# Mutating a minibinder against a hemerythrin domain

The target was a hemerythrin HHE cation binding domain-containing protein from Sphingobacteriaceae, possibly just one domain of it, and the binder was an 82-residue helical miniprotein.

Target sequence: MKRNKNLVELSKDHHHGLLLGWKIKQGLKLGVSLEEMINYIRHFAAEALFPHFDEEENQLLPFIDAEDPFRTRTLEEHQQLKELIASLSDSSTEETLLDLAAQLEAHIRFEERELFPYMETLLSEEQLEEIGKLITDIHQPYIENYPNEFWKR

Starting binder: GEEERRRNLALIEEAERITEELRRLLAEGASTKAVDEVWTEQSFAFLEIDDEYMEEMAAVYAVAMRIYLAAMERAKRLEAQQ

Predicted structure:
Amino acid sequence: MKRNKNLVELSKDHHHGLLLGWKIKQGLKLGVSLEEMINYIRHFAAEALFPHFDEEENQLLPFIDAEDPFRTRTLEEHQQLKELIASLSDSSTEETLLDLAAQLEAHIRFEERELFPYMETLLSEEQLEEIGKLITDIHQPYIENYPNEFWKR
Amino acid sequence: GEEERRRNLALIEEAERITEELRRLLAEGASTKAVDEVWTEQSFAFLEIDDEYMEEMAAVYAVAMRIYLAAMERAKRLEAQQ
């Protein structure tokens, strides 16, 4: 799949999101405690996922109409994921973490397979270049520095 | 199917090839731009892989990420010496 160069940095963030889903499944397979995985999920959300959502909401989505179904769906799915992550607690179950992984994966695939291609068709190259400049000014790639790499056990 | 299997195995092979290119760039002290361009190619292979192959692809990706970080660190250090 070729991505318009002006959206590439957002797509690179999505790889880390898919990797989070894999890390959760791997941790469950290896018998890692739910607490350890929840701590990582909160770390990843604060350091990567929520900043990524903010970039999309502030730098990307304003280029399409406020009532566009793709824009409203994106905002809704961001909110649902934020609420799921905020709900994580000592009472969370294996099923809760798998549901989060599945919803995150589905959301990323929606953006990569539906939203981004839609915007690449809808917007002019000049508008896409404007998006690219806005993102380049603020984007920070996620760097995995978390000490407990439980997925490697 | 057989076609999906071949496509996914080809993506894994491509990711392995790109990982070796990252090793070469690290060894050469390549620029941040050159390293980032190769890393971008690795990222797209990961996005295209089907769920059934994610475990194999993630293993390749983890190795590539470590090499990428080392290559970027070296590139930044060399560029700061200019």

The site was mostly helical. It ran from the target's N-terminal M1 and R3 through V8, K12, H15, L18 and L19 to W22, K25 and K29, with a charged stretch from E105 to R113 alongside. The binder faced it with helices 2 and 3 and the loop between them.

Nothing was measured in the lab; all structures and binding effects were computational predictions. Each mutant was built on the best binder so far, called the working design, and compared with it.

## Around target W22 and the charged margins

The predicted verdict on A58V was greatly improved binding. Binder A58, in helix 3, rested against target W22, and valine kept that partner. Its extra methyl groups probably filled the space beside the indole ring more completely, burying more nonpolar surface. This mutant became the working design.

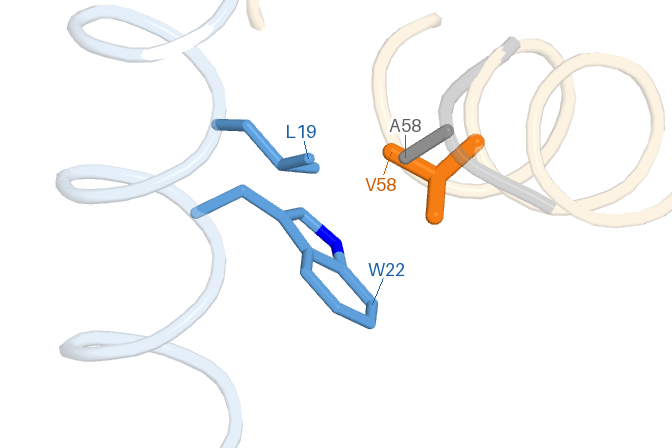
A58V beside target L19 and W22, with the old side chain in gray, the new one in orange and target residues in blue. Only one of the repeated predictions is pictured each time, with dashes for its possible hydrogen bonds; some don't hold up in repeat predictions, and the text doesn't count them.

In silico, the affinity of D36V+E48K declined steeply relative to the working design. In helix 2, binder D36 had formed a salt bridge with target K12, which valine could not replace. Binder E48 had lain against target M1 and hydrogen-bonded to its backbone, whereas lysine only grazed target M1, R109 and R113. Binder F44 lost M1 too. Either mutation could have been responsible, and neither was kept.

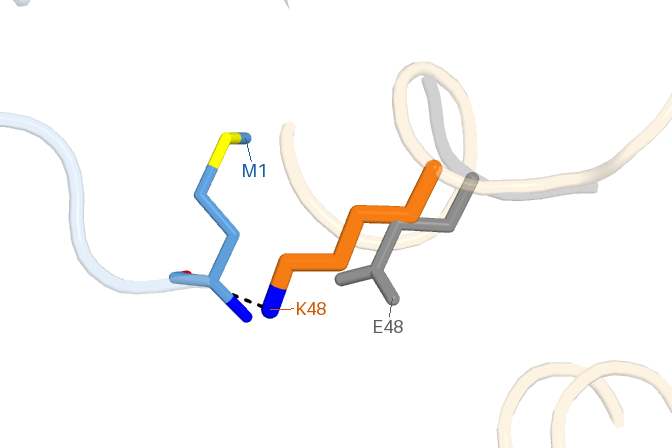
E48K shown with target M1.

Were D51K made, the prediction ran, recognition of the target would deteriorate. Binder D51, early in helix 3, sat between opposite target charges, bridging to K25 while lying close to E105. Lysine touched E105 without forming a salt bridge, and its positive charge may have been unwelcome near K25. The mutation was dropped.

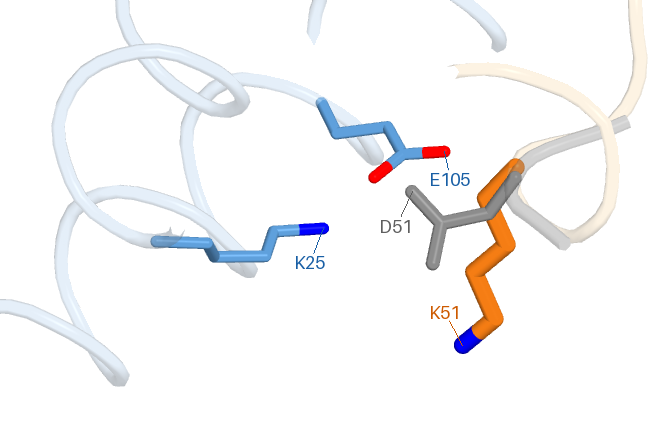
D51K with target K25 and E105.

## The binder's loop and the helices on either side

For I49E, the computed result was much weaker binding. Binder I49, in the loop, had made a backbone hydrogen bond with target R109. The mutant could not be placed reliably on the target, so there were no new contacts to interpret. A charged side chain may have disturbed the loop's shape, and isoleucine stayed.

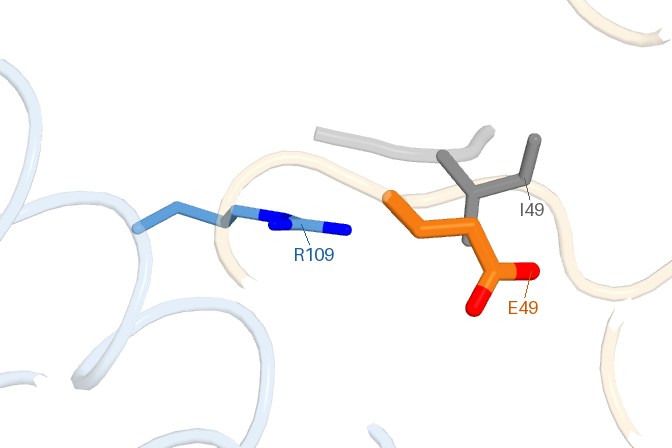
I49E laid onto the earlier design's pose, with target R109.

W39Y was examined next, and predicted binding was diminished by it. Binder W39, in helix 2, only brushed target H15, and tyrosine made no lasting contact. Binder D50 gained a salt bridge with target R113, but binder F44 and M54 lost their hold on target R3 and W22, respectively. The larger ring may have helped seat the helices indirectly, and it was retained.

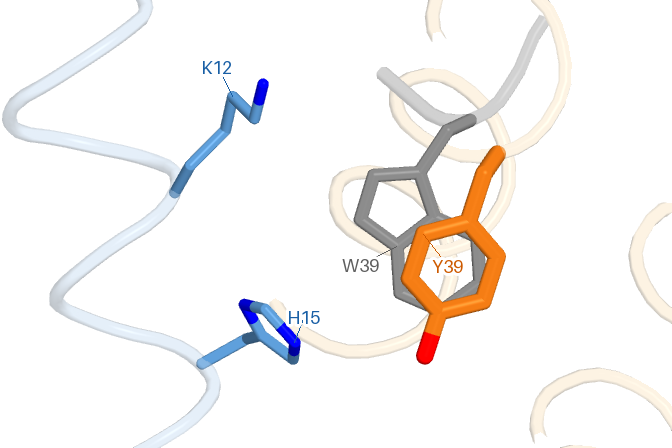
W39Y near target K12 and H15.

The modelled verdict on V58I was sharply reduced binding. Isoleucine still met target W22, but binder M54 no longer did. Binder D51 also lost its salt bridge with target K25, while binder D50 gained one with target R113. The added carbon probably overfilled the space beside W22 and displaced the neighbouring turns of helix 3. Valine stayed.

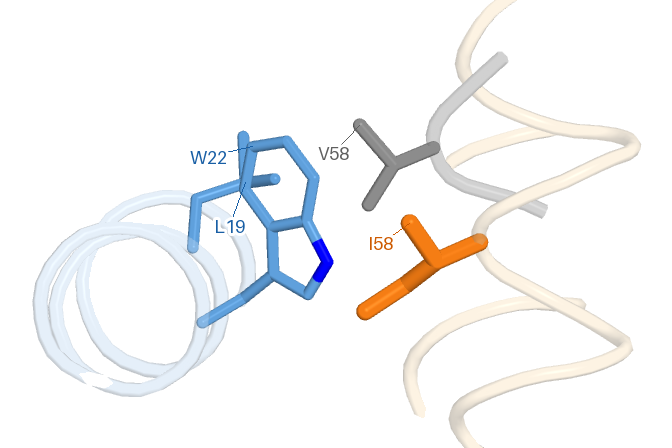
V58I against target L19 and W22.

## Helix 2 and the target's N-terminal stretch

The L47K mutant's affinity fell far below the working design's in silico. Binder L47 had nestled among target M1, S11, H14, H15 and L18, with a backbone hydrogen bond to target R109. With lysine, no dependable bound arrangement emerged. Burying a charge in so enclosed a spot was probably too costly, and the mutant was discarded.

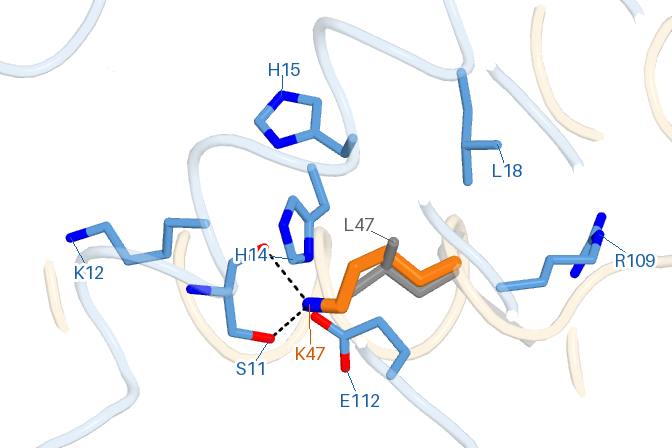
L47K among target S11, K12, H14, H15, L18, R109 and E112.

With E16K+D36E, recognition of the target was expected to deteriorate badly. Binder position 16, in helix 1, had no persistent target contact before or after. Binder E36 kept the salt bridge to target K12 and avoided aspartate's close approach to target E9, though binder F44 slipped off target R3. These contacts did not explain so large a drop, and the pair was rejected.

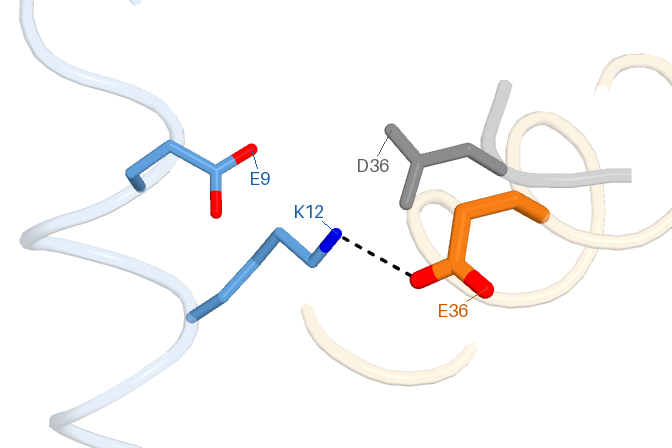
D36E with target E9 and K12.

Much weaker binding was computed for F44P. Binder F44 had spread its ring over target M1, R3 and V8, whereas proline scarcely reached M1. Binder E48 lost its grip on target M1, and binder L47 traded target S11 for E112. Losing the ring probably mattered, and proline, which has no backbone NH, may also have distorted helix 2. The working design stood.

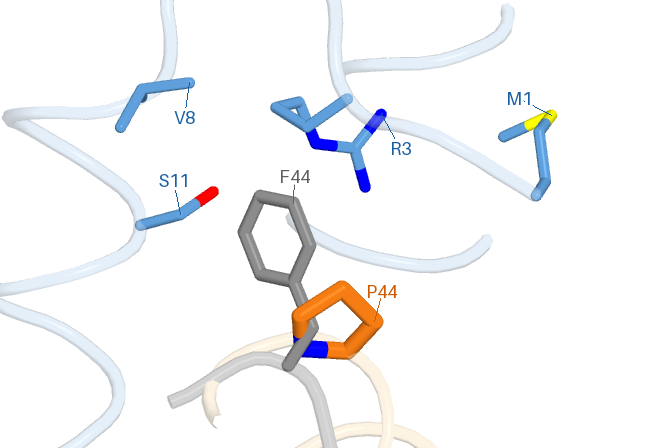
F44P beside target M1, R3, V8 and S11.

Next came F46W+E55I, which greatly diminished predicted binding. Binder F46 had covered target H15, L18 and L19; tryptophan kept only L18 and added a backbone hydrogen bond to target R109. In helix 3, isoleucine gave up binder E55's salt bridge to target K29. The whole binder shifted, separating its D36 from target K12 and bringing its R7 near the like-charged target R113. An oversized ring was a plausible cause, but the two effects could not be separated. Neither mutation went forward.

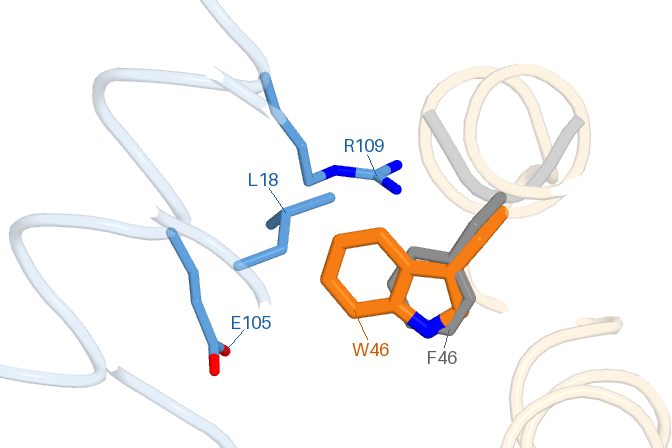
F46W with the old binder laid onto the new pose, showing target L18, E105 and R109.

For F44S, the predicted verdict was greatly reduced binding. Serine held none of the ring's contacts with target M1, R3 and V8, and binder E48 again let go of M1. Because this happened without proline's backbone constraints, the missing ring looked like the common cause. Phenylalanine was kept.

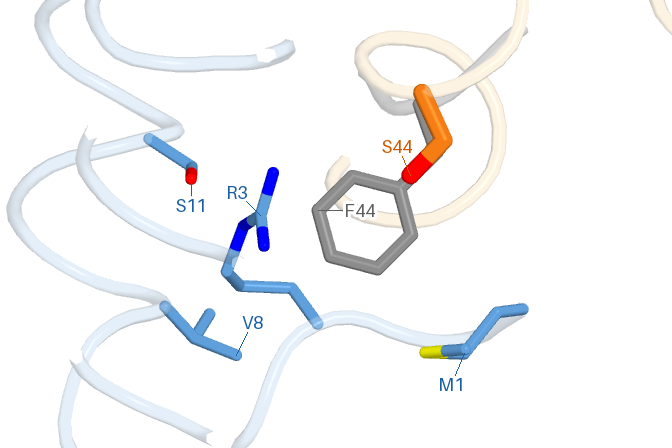
F44S with target M1, R3, V8 and S11.

## The target helix from H15 to K29

In silico, F46T+M54Y had far lower affinity than the working design. Binder F46 had lain across target H15, L18 and L19, and binder M54 against target W22, but the mutant's position on the target was too uncertain to read. Threonine may have been too small, tyrosine too bulky, or both. The pair was set aside.

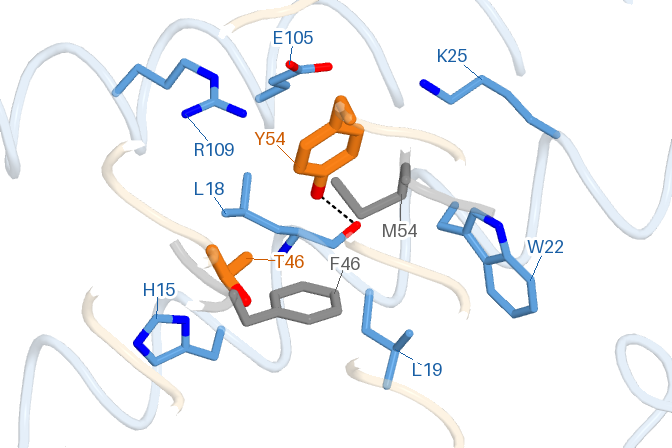
F46T+M54Y with target H15, L18, L19, W22, K25, E105 and R109.

Making D51Q+E55D was predicted to improve recognition of the target. Neutral binder Q51 only skimmed target K25 and E105, giving up a salt bridge but also removing a like-charge pairing. The shorter binder D55 kept the salt bridge to target K29 and added a hydrogen bond to target W22, presumably at the indole NH. Either change could have supplied the gain, and both joined A58V in the working design.

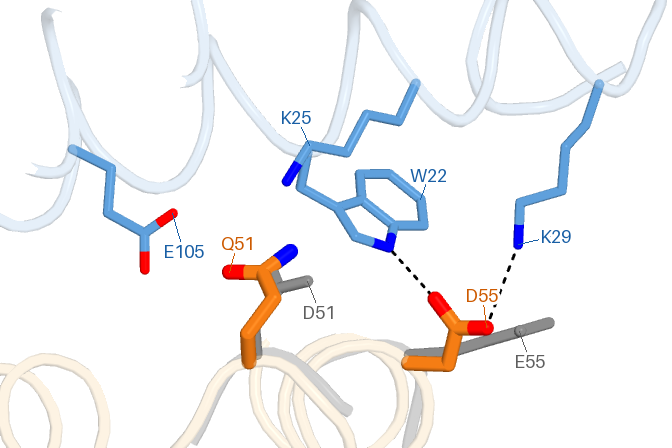
D51Q+E55D with target W22, K25, K29 and E105.

The computation for F46Y gave much weaker binding. Tyrosine still touched target H15 and L19 but lost L18. Its hydroxyl probably fitted poorly on this largely nonpolar patch, whether through extra length or the cost of shedding water. Binder F46 stayed.

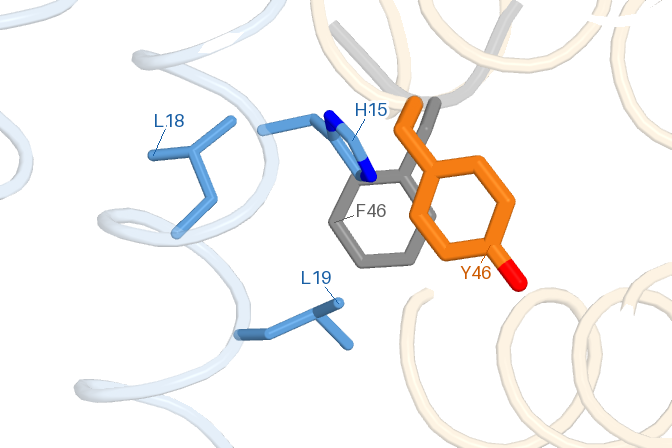
F46Y against target H15, L18 and L19.

When D55G was examined, modelled binding was diminished. Glycine lost both the hydrogen bond to target W22 and the salt bridge to target K29, leaving only a faint touch on W22. This suggested that the carboxylate was useful, although glycine could also have loosened helix 3. Aspartate was retained.

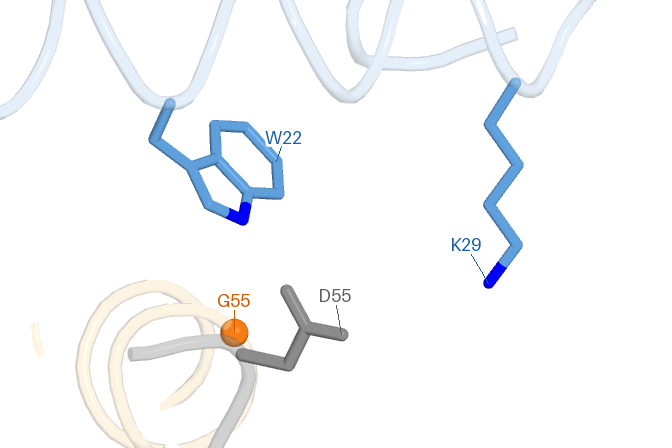
D55G beside target W22 and K29.

The computed verdict on the reversion V58A was reduced binding. Alanine still contacted target W22, presumably less snugly. Taken with V58I, this pointed to a narrow size preference at binder position 58, where valine remained.

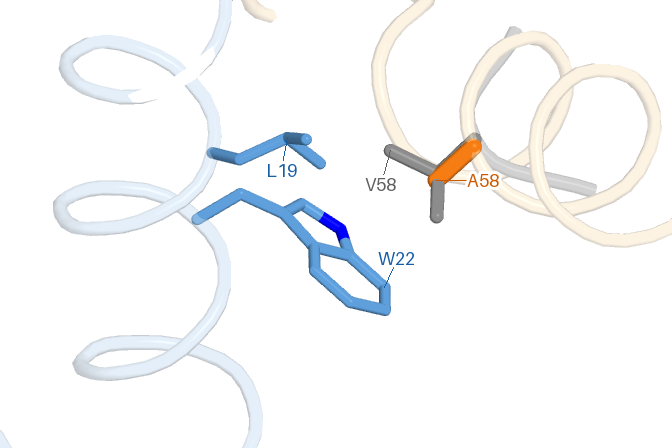
V58A with target L19 and W22.

The in silico affinity of T40N+L47I dropped far below that of the working design. Binder N40 preserved threonine's hydrogen bond to target K12, while its packing moved from K12 to V8. Binder I47 kept target H14, H15, R109 and E112 but lost M1 and S11, and binder E48 also came away from M1. Isoleucine branches closer to the backbone than leucine and may have fitted the hollow poorly, though T40N could have contributed. Both were dropped.

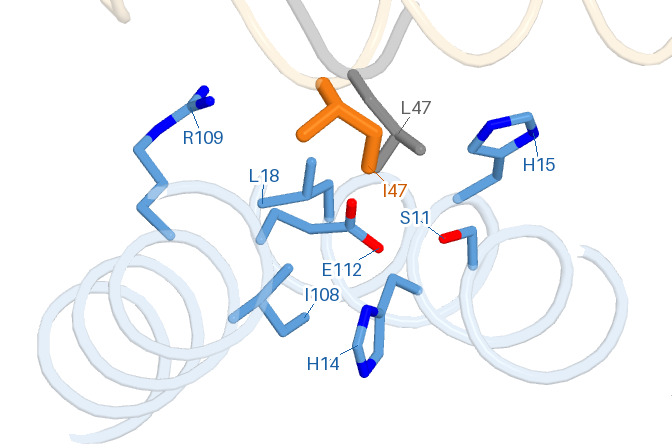
L47I among target S11, H14, H15, L18, I108, R109 and E112.

Recognition of the target was expected to deteriorate severely with F46Y+V58L. Binder Y46 held target L18 but not H15 or L19. Binder L58 still met target W22, while binder M54 lost it, as had happened with V58I. The binder moved, making backbone hydrogen bonds from its E48 and I49 to target R113 and pulling its L47 off target S11 and H15. F46Y had already fared badly alone, so leucine's share was unclear. The working design was unchanged.

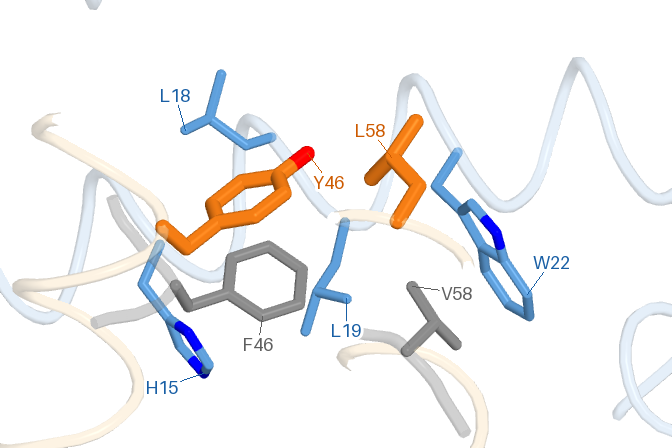
F46Y+V58L with target H15, L18, L19 and W22.

Tighter binding was computed for Y61D. Binder Y61, in helix 3, had hydrogen-bonded to target H15 and leaned on H15 and L19; aspartate kept just the hydrogen bond. Binder W39 now lay against target H15, binder S43 hydrogen-bonded to it, and binder M65 reached target H16. In exchange, binder T40 lost target K12 and binder L47 lost target H15. The smaller side chain may have let its neighbours settle around that histidine. Y61D was carried forward.

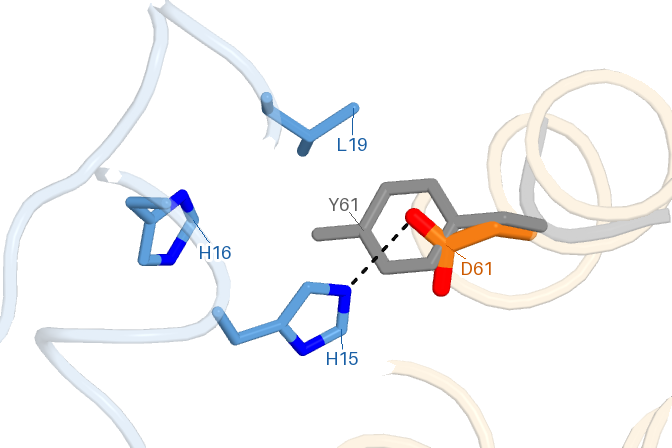
Y61D beside target H15, H16 and L19.

## The whole interface

The best design overall was D51Q+E55D+A58V+Y61D. Its predicted binding was far better than the starting binder's, and its interface was modelled with confidence.

Final binder: GEEERRRNLALIEEAERITEELRRLLAEGASTKAVDEVWTEQSFAFLEIDQEYMDEMVAVDAVAMRIYLAAMERAKRLEAQQ

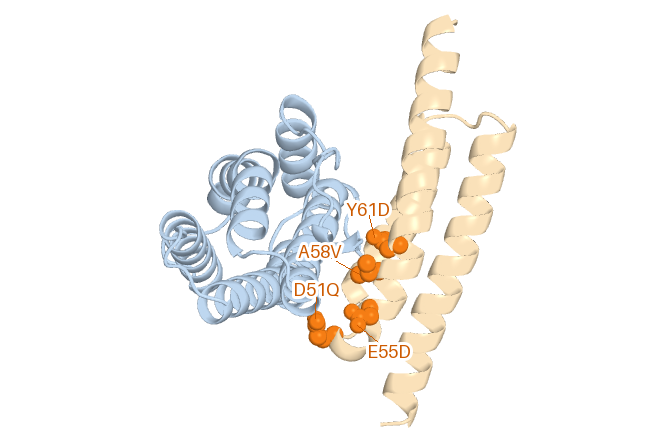
The final complex, with the target in pale blue, the binder in pale orange and side chains that differ from the start as orange spheres.

The predictions favored a closely fitted hydrophobic core on binder helix 2: phenylalanine at 44 over target M1, R3 and V8, phenylalanine at 46 across target H15, L18 and L19, and leucine at 47 beside target S11 and H14. They also preferred tryptophan to tyrosine at binder position 39, and isoleucine to glutamate at loop position 49, next to target R109. Binder D36 and E48 supplied polar links to target K12 and M1, though neither was mutated alone.

On binder helix 3, they favored valine at 58 alongside M54 against target W22, aspartate at 55 linking target W22 and K29, and a small hydrogen-bonding aspartate at 61 for target H15. Neutral glutamine at 51 was favored only as part of a pair with E55D.

What they disfavored in the binder was charge at 47 or 49, lysine at 51, glycine at 55, loss of the ring at 44, a hydroxyl on the ring at 46, and either alanine or isoleucine in place of valine at 58. In this core even conservative swaps could carry large predicted costs, so shape appeared to matter as well as hydrophobicity.